Antibody variants against a cyanobacterial 2Fe-2S ferredoxin-type protein

The target was a 2Fe-2S ferredoxin-type domain-containing protein from Cyanobacteriota.

Target sequence: MMIIQVRFLPDDITIEAQPGEPMLEVAKRAGISIPTGCLMGSCHACEVELEDGTPICACISAIPPGSQSITISLYTDLGW

Starting antibody Fv, numbered sequentially along each chain: VH: QVQLQESGPGLVKPSETLSLTCTVSGFSVSDARNHWVRQAPGKGLEWLGVINSNRNTIYNTPFTSRLTISVDTSKNQFSLKLSSVTAADTAVYYCARLGKFQHWHWGQGTLVTVSS VL: EIVLTQSPDFQSVTPKEKVTITCRASQSIRALLHWYQQKPDQSPKLLIKHYTLLMSGIPSRFSGSGSGTDFTLTINSLEAEDAATYYCQQQYEMPLTFGQGTKLEIK

Predicted starting complex, target first:
Amino acid sequence: MMIIQVRFLPDDITIEAQPGEPMLEVAKRAGISIPTGCLMGSCHACEVELEDGTPICACISAIPPGSQSITISLYTDLGW
Amino acid sequence: QVQLQESGPGLVKPSETLSLTCTVSGFSVSDARNHWVRQAPGKGLEWLGVINSNRNTIYNTPFTSRLTISVDTSKNQFSLKLSSVTAADTAVYYCARLGKFQHWHWGQGTLVTVSS
Amino acid sequence: EIVLTQSPDFQSVTPKEKVTITCRASQSIRALLHWYQQKPDQSPKLLIKHYTLLMSGIPSRFSGSGSGTDFTLTINSLEAEDAATYYCQQQYEMPLTFGQGTKLEIK
Repeated sequence: MMIIQVRFLPDDITIEAQPGEPMLEVAKRAGISIPTGCLMGSCHACEVELEDGTPICACISAIPPGSQSITISLYTDLGW
Repeated sequence: QVQLQESGPGLVKPSETLSLTCTVSGFSVSDARNHWVRQAPGKGLEWLGVINSNRNTIYNTPFTSRLTISVDTSKNQFSLKLSSVTAADTAVYYCARLGKFQHWHWGQGTLVTVSS
Repeated sequence: EIVLTQSPDFQSVTPKEKVTITCRASQSIRALLHWYQQKPDQSPKLLIKHYTLLMSGIPSRFSGSGSGTDFTLTINSLEAEDAATYYCQQQYEMPLTFGQGTKLEIK
């Protein structure tokens, strides 16, 4: 059994997850809203950033195996 | 590669308007929150205000009556105007950009001296 | 307005020693705390965003830790080039605010 600590920024909320869980479902459990659009990875509305700077589309991604923890940064709302 | 560069007069007379422009390259000025920050000689950093991607502005309270921040998308620039300046407004002025995923980029700064 | 109080204001440090700088926020700012290094006549350089995430190109001797009100910047083995002024900055609410700064000198 592998438990991964998933930290969402900027909210700074950490939740436990298992490898392979859909990333949107993990965010939902943490009370984190990730914007979506096409749900197919083409519109990039669900884009998030891993701690190494790698952008990924959350709507088509799962929690990766390997590390005990990962950090996921939500995109900055540039308008208000 | 994002670069910001401040430009404007280095000397401004008291009671006049300090005017600076930040030229942005490598990214659209409309795809960020665009900030002005200053630093009086030997002092700390002071946030002045921001203009967002929708052109809405928020100014730090002491400056709300004197400060205007604006954007010129055709030149990919944003600007600062600070009216009724005094010697207390002498500082290095920085433009700074907050982009996607909390990425901050800073200009190199320009010294503005307010003196007769 | 959120006040950030840094400690110490000034520290003279021997090379290779461990240095800690603290930043205390007047209210919780969650993870929206960033650390900057500023050398004379230079713009602030972002070292750490979200109080723990080291920016690309920053030496691994720098690290950050803390919680929603109390944050620490650590330099594990000080190098001569680390002599600078260090600022914390909050992005939780406007107006954005900075700590008063911590100046590090090399003995």

All structures and binding outcomes below were computed, and none was measured.

Round 1. The light-chain Y51R variant was predicted to bind the target worse than the starting design. In CDR-L2, the tyrosine had hydrogen-bonded to target R7 and D12 while resting against R7. The variant could not be placed reliably, but arginine plausibly brought an unwelcome positive charge beside R7 as well as removing the ring. Tyrosine was kept.

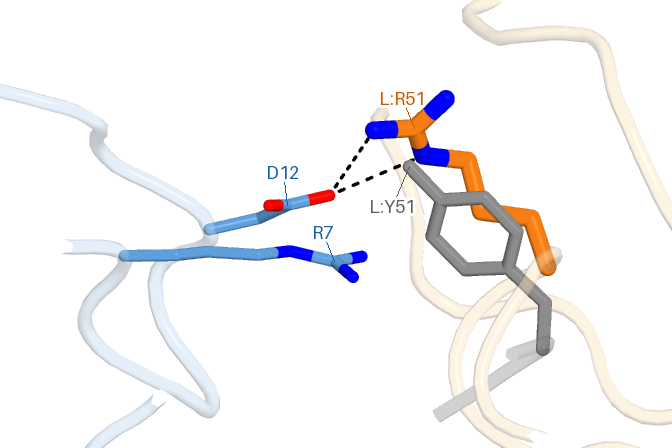
Light-chain Y51R, with the old side chain in gray, the new one in orange, and target R7 and D12 in blue. The close-ups each come from a single predicted structure, whose polar contacts are dashed; the text follows the consensus of the predictions, so the two can differ.

Round 2. With heavy-chain N56H installed, the antibody was computed to be a roughly equivalent binder. The CDR-H2 asparagine had touched target W80 and hydrogen-bonded to its backbone, whereas histidine made no lasting contact. Heavy-chain R33, V50 and N52 also lost packing, but heavy-chain L98 and light-chain Q91 now met W80, perhaps in compensation. The mutation was not adopted.

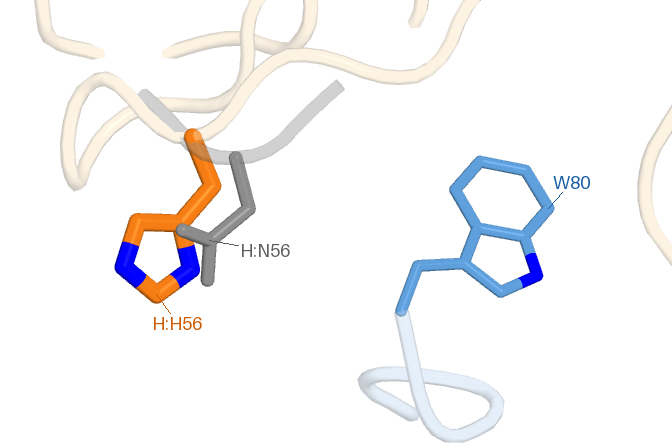
Heavy-chain N56H beside target W80.

Round 3. Modelled in complex with the target, the heavy-chain L98H variant seemed no different as a binder. The CDR-H3 leucine had only grazed target L78, and histidine found no steady partner. Nearby contacts with target L78 and G79 lapsed too, without evident cost, suggesting some latitude around this loop. Leucine stayed.

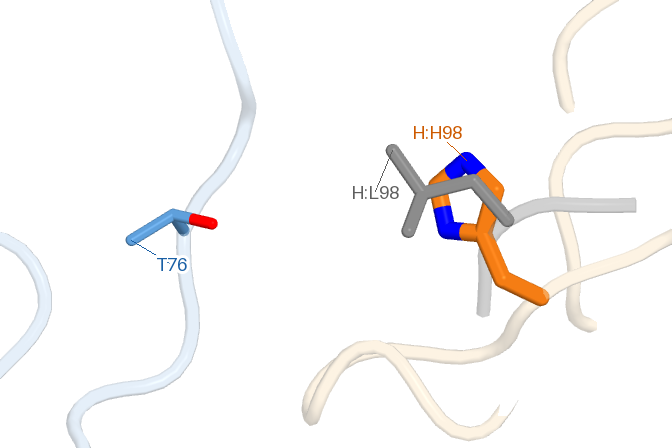
Heavy-chain L98H near target T76.

Round 4. Our calculations indicated that light-chain R30N and L53V together disfavored complex formation. R30, in CDR-L1, had hydrogen-bonded to the backbone of target D11, and L53, in CDR-L2, had lain against target L9 and T71. The shorter replacements may have fallen short of these partners, but the modelled arrangement was uncertain and neither mutation was tested alone. Both were dropped.

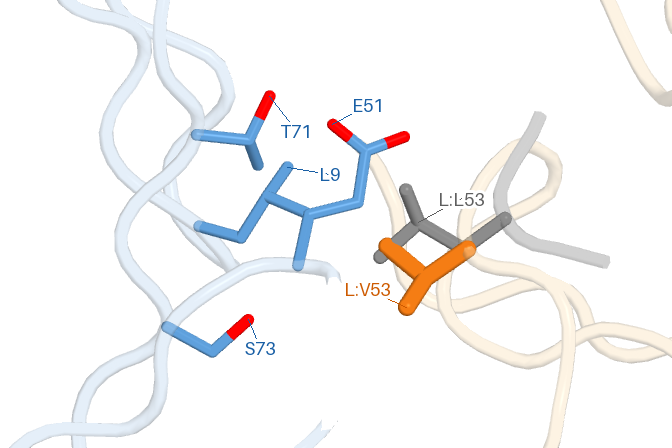
Light-chain L53V with target L9, E51, T71 and S73.

Round 5. In the heavy-chain R33T variant, predicted recognition of the target improved over the working design. The CDR-H1 arginine had hydrogen-bonded to the backbone of target D77 and touched L78 and W80; threonine kept only the L78 contact. However, heavy-chain N52 gained a hydrogen bond to the backbone of target W80, and heavy-chain N54 met target G79 and bonded to its backbone. The smaller residue probably let the target's tail settle against CDR-H2. This variant became the working design.

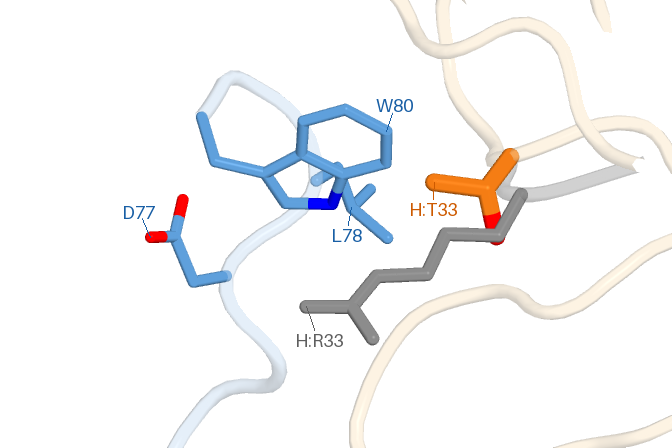
Heavy-chain R33T with target D77, L78 and W80.

Round 6. The variant combining heavy-chain T33I and light-chain M94N was predicted to bind worse. In the working design, the threonine touched target L78 and the CDR-L3 methionine lay against target W80. Isoleucine may have crowded the tail, or polar asparagine may have deprived W80 of a nonpolar neighbor. No dependable structure emerged, and the two effects could not be separated. Neither mutation was kept.

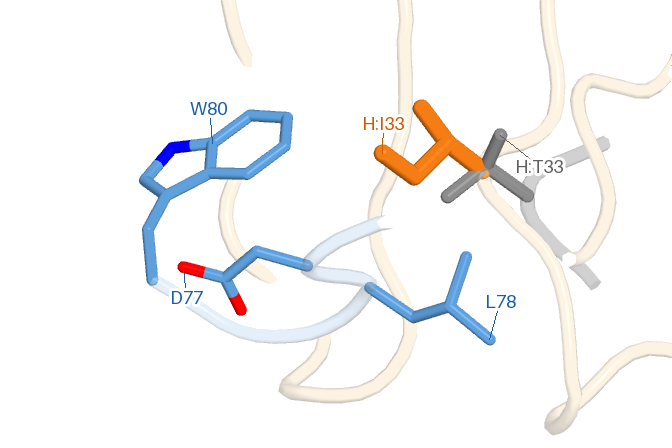
Heavy-chain T33I with target D77, L78 and W80.

Round 7. With light-chain A31H installed, the antibody was computed to be a far inferior binder. The CDR-L1 alanine had sat against target D12. The variant's placement was too uncertain to read contacts from, but a likely explanation was that an imidazole ring could not fit where a methyl group had. Alanine was retained.

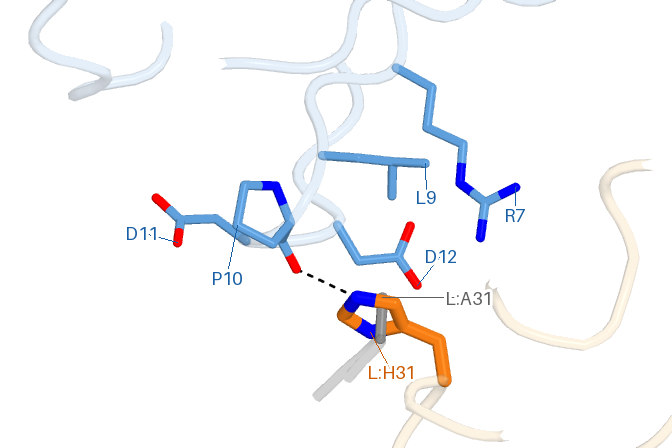
Light-chain A31H with target R7, L9, P10, D11 and D12.

Round 8. The heavy-chain S53P variant, modelled with the target, appeared about as strong a binder as the working design. The CDR-H2 serine had hydrogen-bonded to the backbone of target L78 through both its main chain and its side chain. Proline, which has neither an amide hydrogen nor a hydroxyl, simply leaned on L78. A new bond from heavy-chain N52 to that backbone may have offset the loss. Serine stayed.

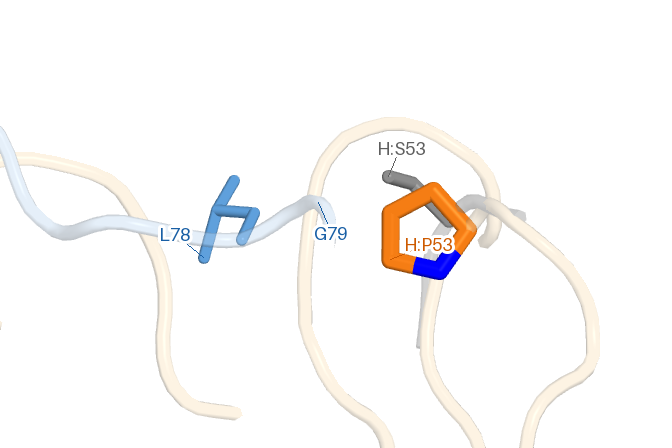
Heavy-chain S53P beside target L78 and G79.

Round 9. Our calculations indicated that heavy-chain I58K with light-chain L53I favored complex formation. The CDR-H2 lysine lay against target W80, as isoleucine had, a role its long hydrocarbon stem could fill. Light-chain I53 kept target L9 and E51 but lost T71. Meanwhile, light-chain A31 gained packing and a main-chain hydrogen bond with target P10, and light-chain T52 came to rest on target R7. Closer seating of the light chain may have explained the gain, although neither mutation could be credited alone. Both entered the working design.

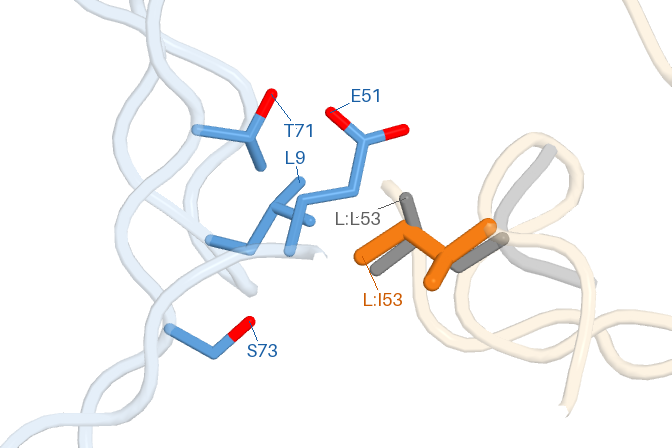
Light-chain L53I with target L9, E51, T71 and S73.

Round 10. In the light-chain T52R variant, predicted recognition about equalled that of the working design. The CDR-L2 threonine had touched and hydrogen-bonded to target R7. Arginine preserved the packing but gave up the bond and set like charges close together. The contacts did not explain why this was tolerated. Threonine was kept.

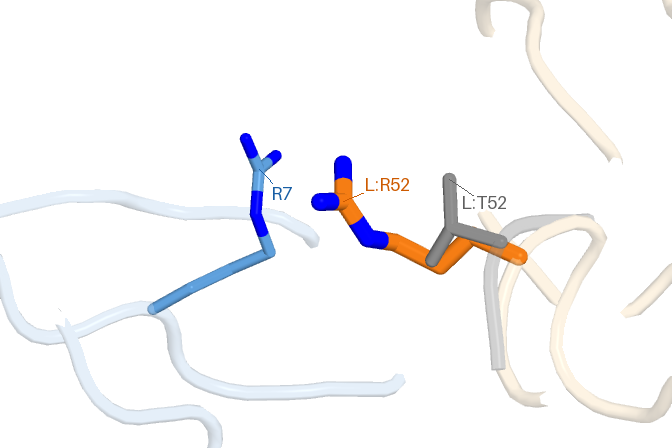
Light-chain T52R beside target R7.

Round 11. The heavy-chain R55G variant was predicted to bind about as well as the working design. Neither residue at this CDR-H2 position engaged the target persistently, which probably made the side chain dispensable. A hydrogen bond from heavy-chain Q102 to target T76 disappeared without apparent penalty. The mutation was not carried forward.

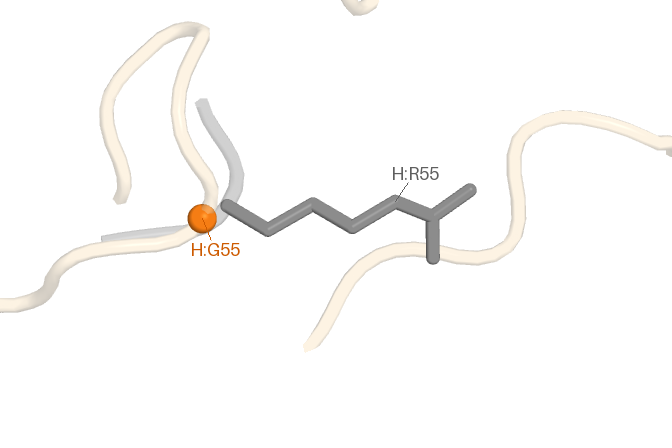
Heavy-chain R55G, with no target residue near enough to be drawn.

Round 12. With heavy-chain V50F installed, the antibody was computed to be an inferior binder. Valine and phenylalanine at this CDR-H2 position both packed against target W80, so the contacts alone did not account for the decline. The larger ring may have fitted poorly in the space around the tryptophan. Valine remained.

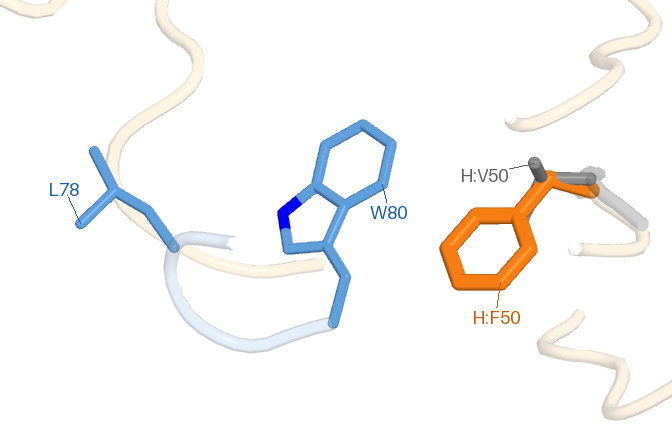
Heavy-chain V50F with target L78 and W80.

Round 13. Modelled in the complex, the heavy-chain K58N variant seemed no different as a binder. Lysine had rested against target W80, whereas the shorter asparagine only brushed it. Close packing from this position therefore appeared optional, as did the positive charge. The working design kept lysine.

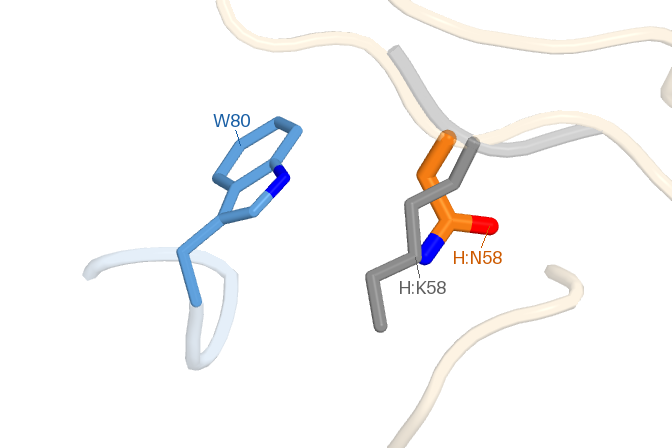
Heavy-chain K58N beside target W80.

Round 14. Our calculations indicated that heavy-chain K58R was about neutral toward complex formation. Arginine, also long and positively charged, preserved the contact with target W80. Together with the asparagine result, this suggested a permissive position. Lysine again stayed.

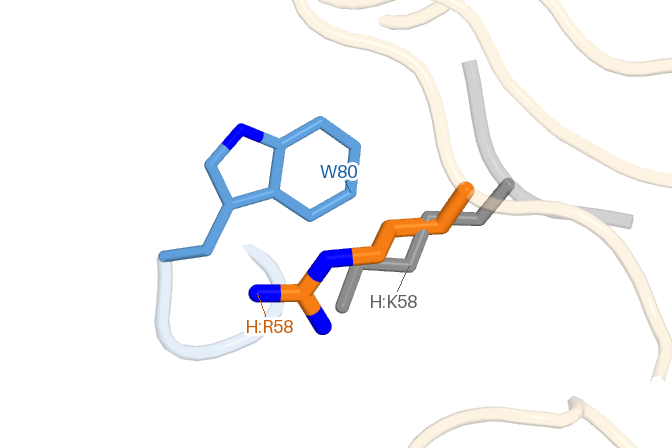
Heavy-chain K58R beside target W80.

Round 15. In the light-chain Q91T variant, predicted recognition was greatly improved over the working design. The CDR-L3 glutamine had packed against target L78, which threonine scarcely reached. Elsewhere, light-chain R30 and L32 gained packing against target P10 and T76, respectively, while heavy-chain Q102 lost its hydrogen bond to T76. The shorter side chain may have let CDR-L1 approach more closely, though these modest shifts did not fully explain so large a gain. The mutation joined the working design.

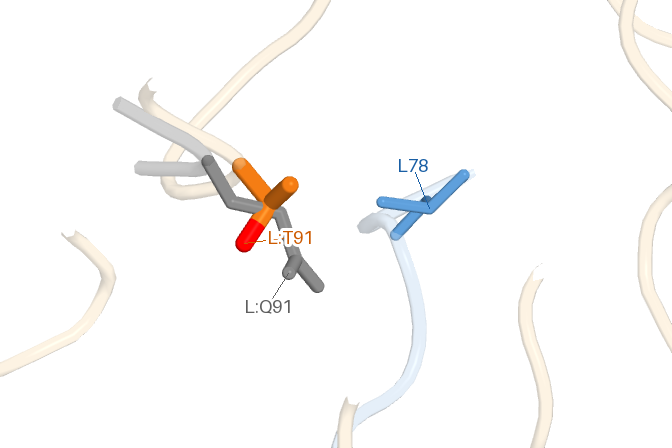
Light-chain Q91T beside target L78.

Round 16. The variant combining heavy-chain N52W and light-chain I53E was predicted to bind far worse. The CDR-H2 asparagine had touched target W80; tryptophan instead met target L78 and hydrogen-bonded to D77, and heavy-chain V50 and K58 lost W80 as well. The glutamate kept target L9 but lost E51, while light-chain H50 parted from target P10. Displacement of W80 by the bulky ring and repulsion between the glutamates were both plausible causes, but neither was isolated. Both mutations were discarded.

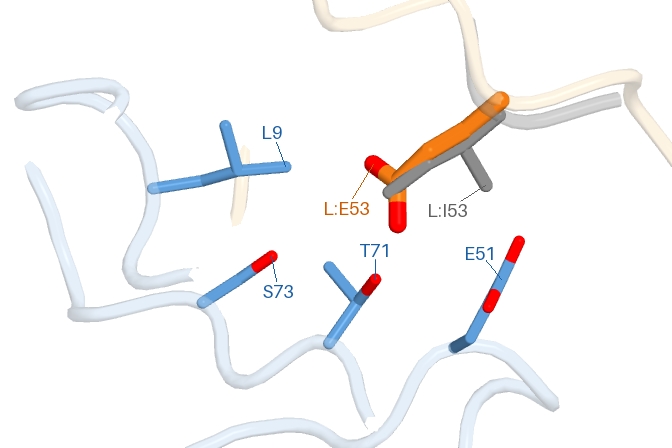
Light-chain I53E with target L9, E51, T71 and S73.

The best design overall was that of round 15, which carried heavy-chain R33T and I58K and light-chain L53I and Q91T. It was predicted to bind far better than the starting antibody, and its interface was modelled with confidence.

Final sequence: VH: QVQLQESGPGLVKPSETLSLTCTVSGFSVSDATNHWVRQAPGKGLEWLGVINSNRNTKYNTPFTSRLTISVDTSKNQFSLKLSSVTAADTAVYYCARLGKFQHWHWGQGTLVTVSS VL: EIVLTQSPDFQSVTPKEKVTITCRASQSIRALLHWYQQKPDQSPKLLIKHYTILMSGIPSRFSGSGSGTDFTLTINSLEAEDAATYYCQQTYEMPLTFGQGTKLEIK

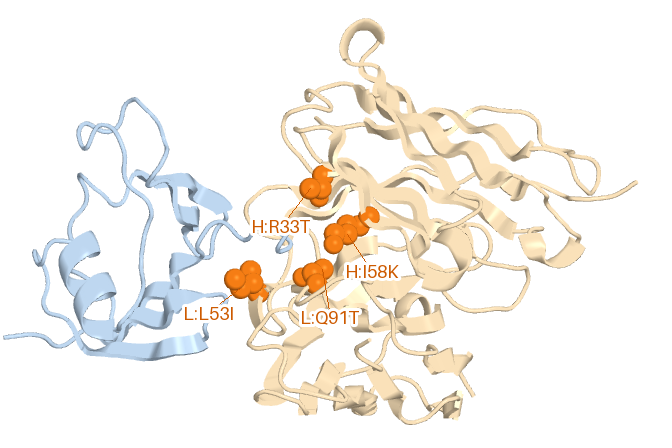
The whole final complex, with the target in pale blue, the antibody in pale orange, and side chains that differ from the start as orange spheres.

Against the target's stretch from R7 to D12, the predictions favored a closely seated light chain. This meant a small residue at position 31, a tyrosine at 51 to hydrogen-bond with target R7 and D12, and a branched nonpolar residue such as isoleucine at 53 against target L9. Light-chain R30 formed a salt bridge with target D11 and joined light-chain L32 and H50 around target P10.

Along the target's acidic strand and its neighbors, aromatic heavy-chain F101 covered target E47 to E49 and S73 to Y75. Heavy-chain K100 paired with target E47, while light-chain K49 and heavy-chain H103 engaged target E49. These antibody positions were never varied, so the case for them rested on modelled contacts alone.

Around target L78 and W80, the predictions favored compact side chains that appeared to leave room for the tail: threonine at heavy-chain 33 and light-chain 91, and valine at heavy-chain 50. Heavy-chain N52 and light-chain M94 also lined W80. Heavy-chain 53, 55, 56, 58 and 98 and light-chain 52 tolerated the replacements tried. The calculations argued against added bulk at light-chain 31 or heavy-chain 50 and against arginine at light-chain 51. Less certainly, because they were tried only together, they also disfavored tryptophan at heavy-chain 52 and an acidic residue at light-chain 53, next to target E51.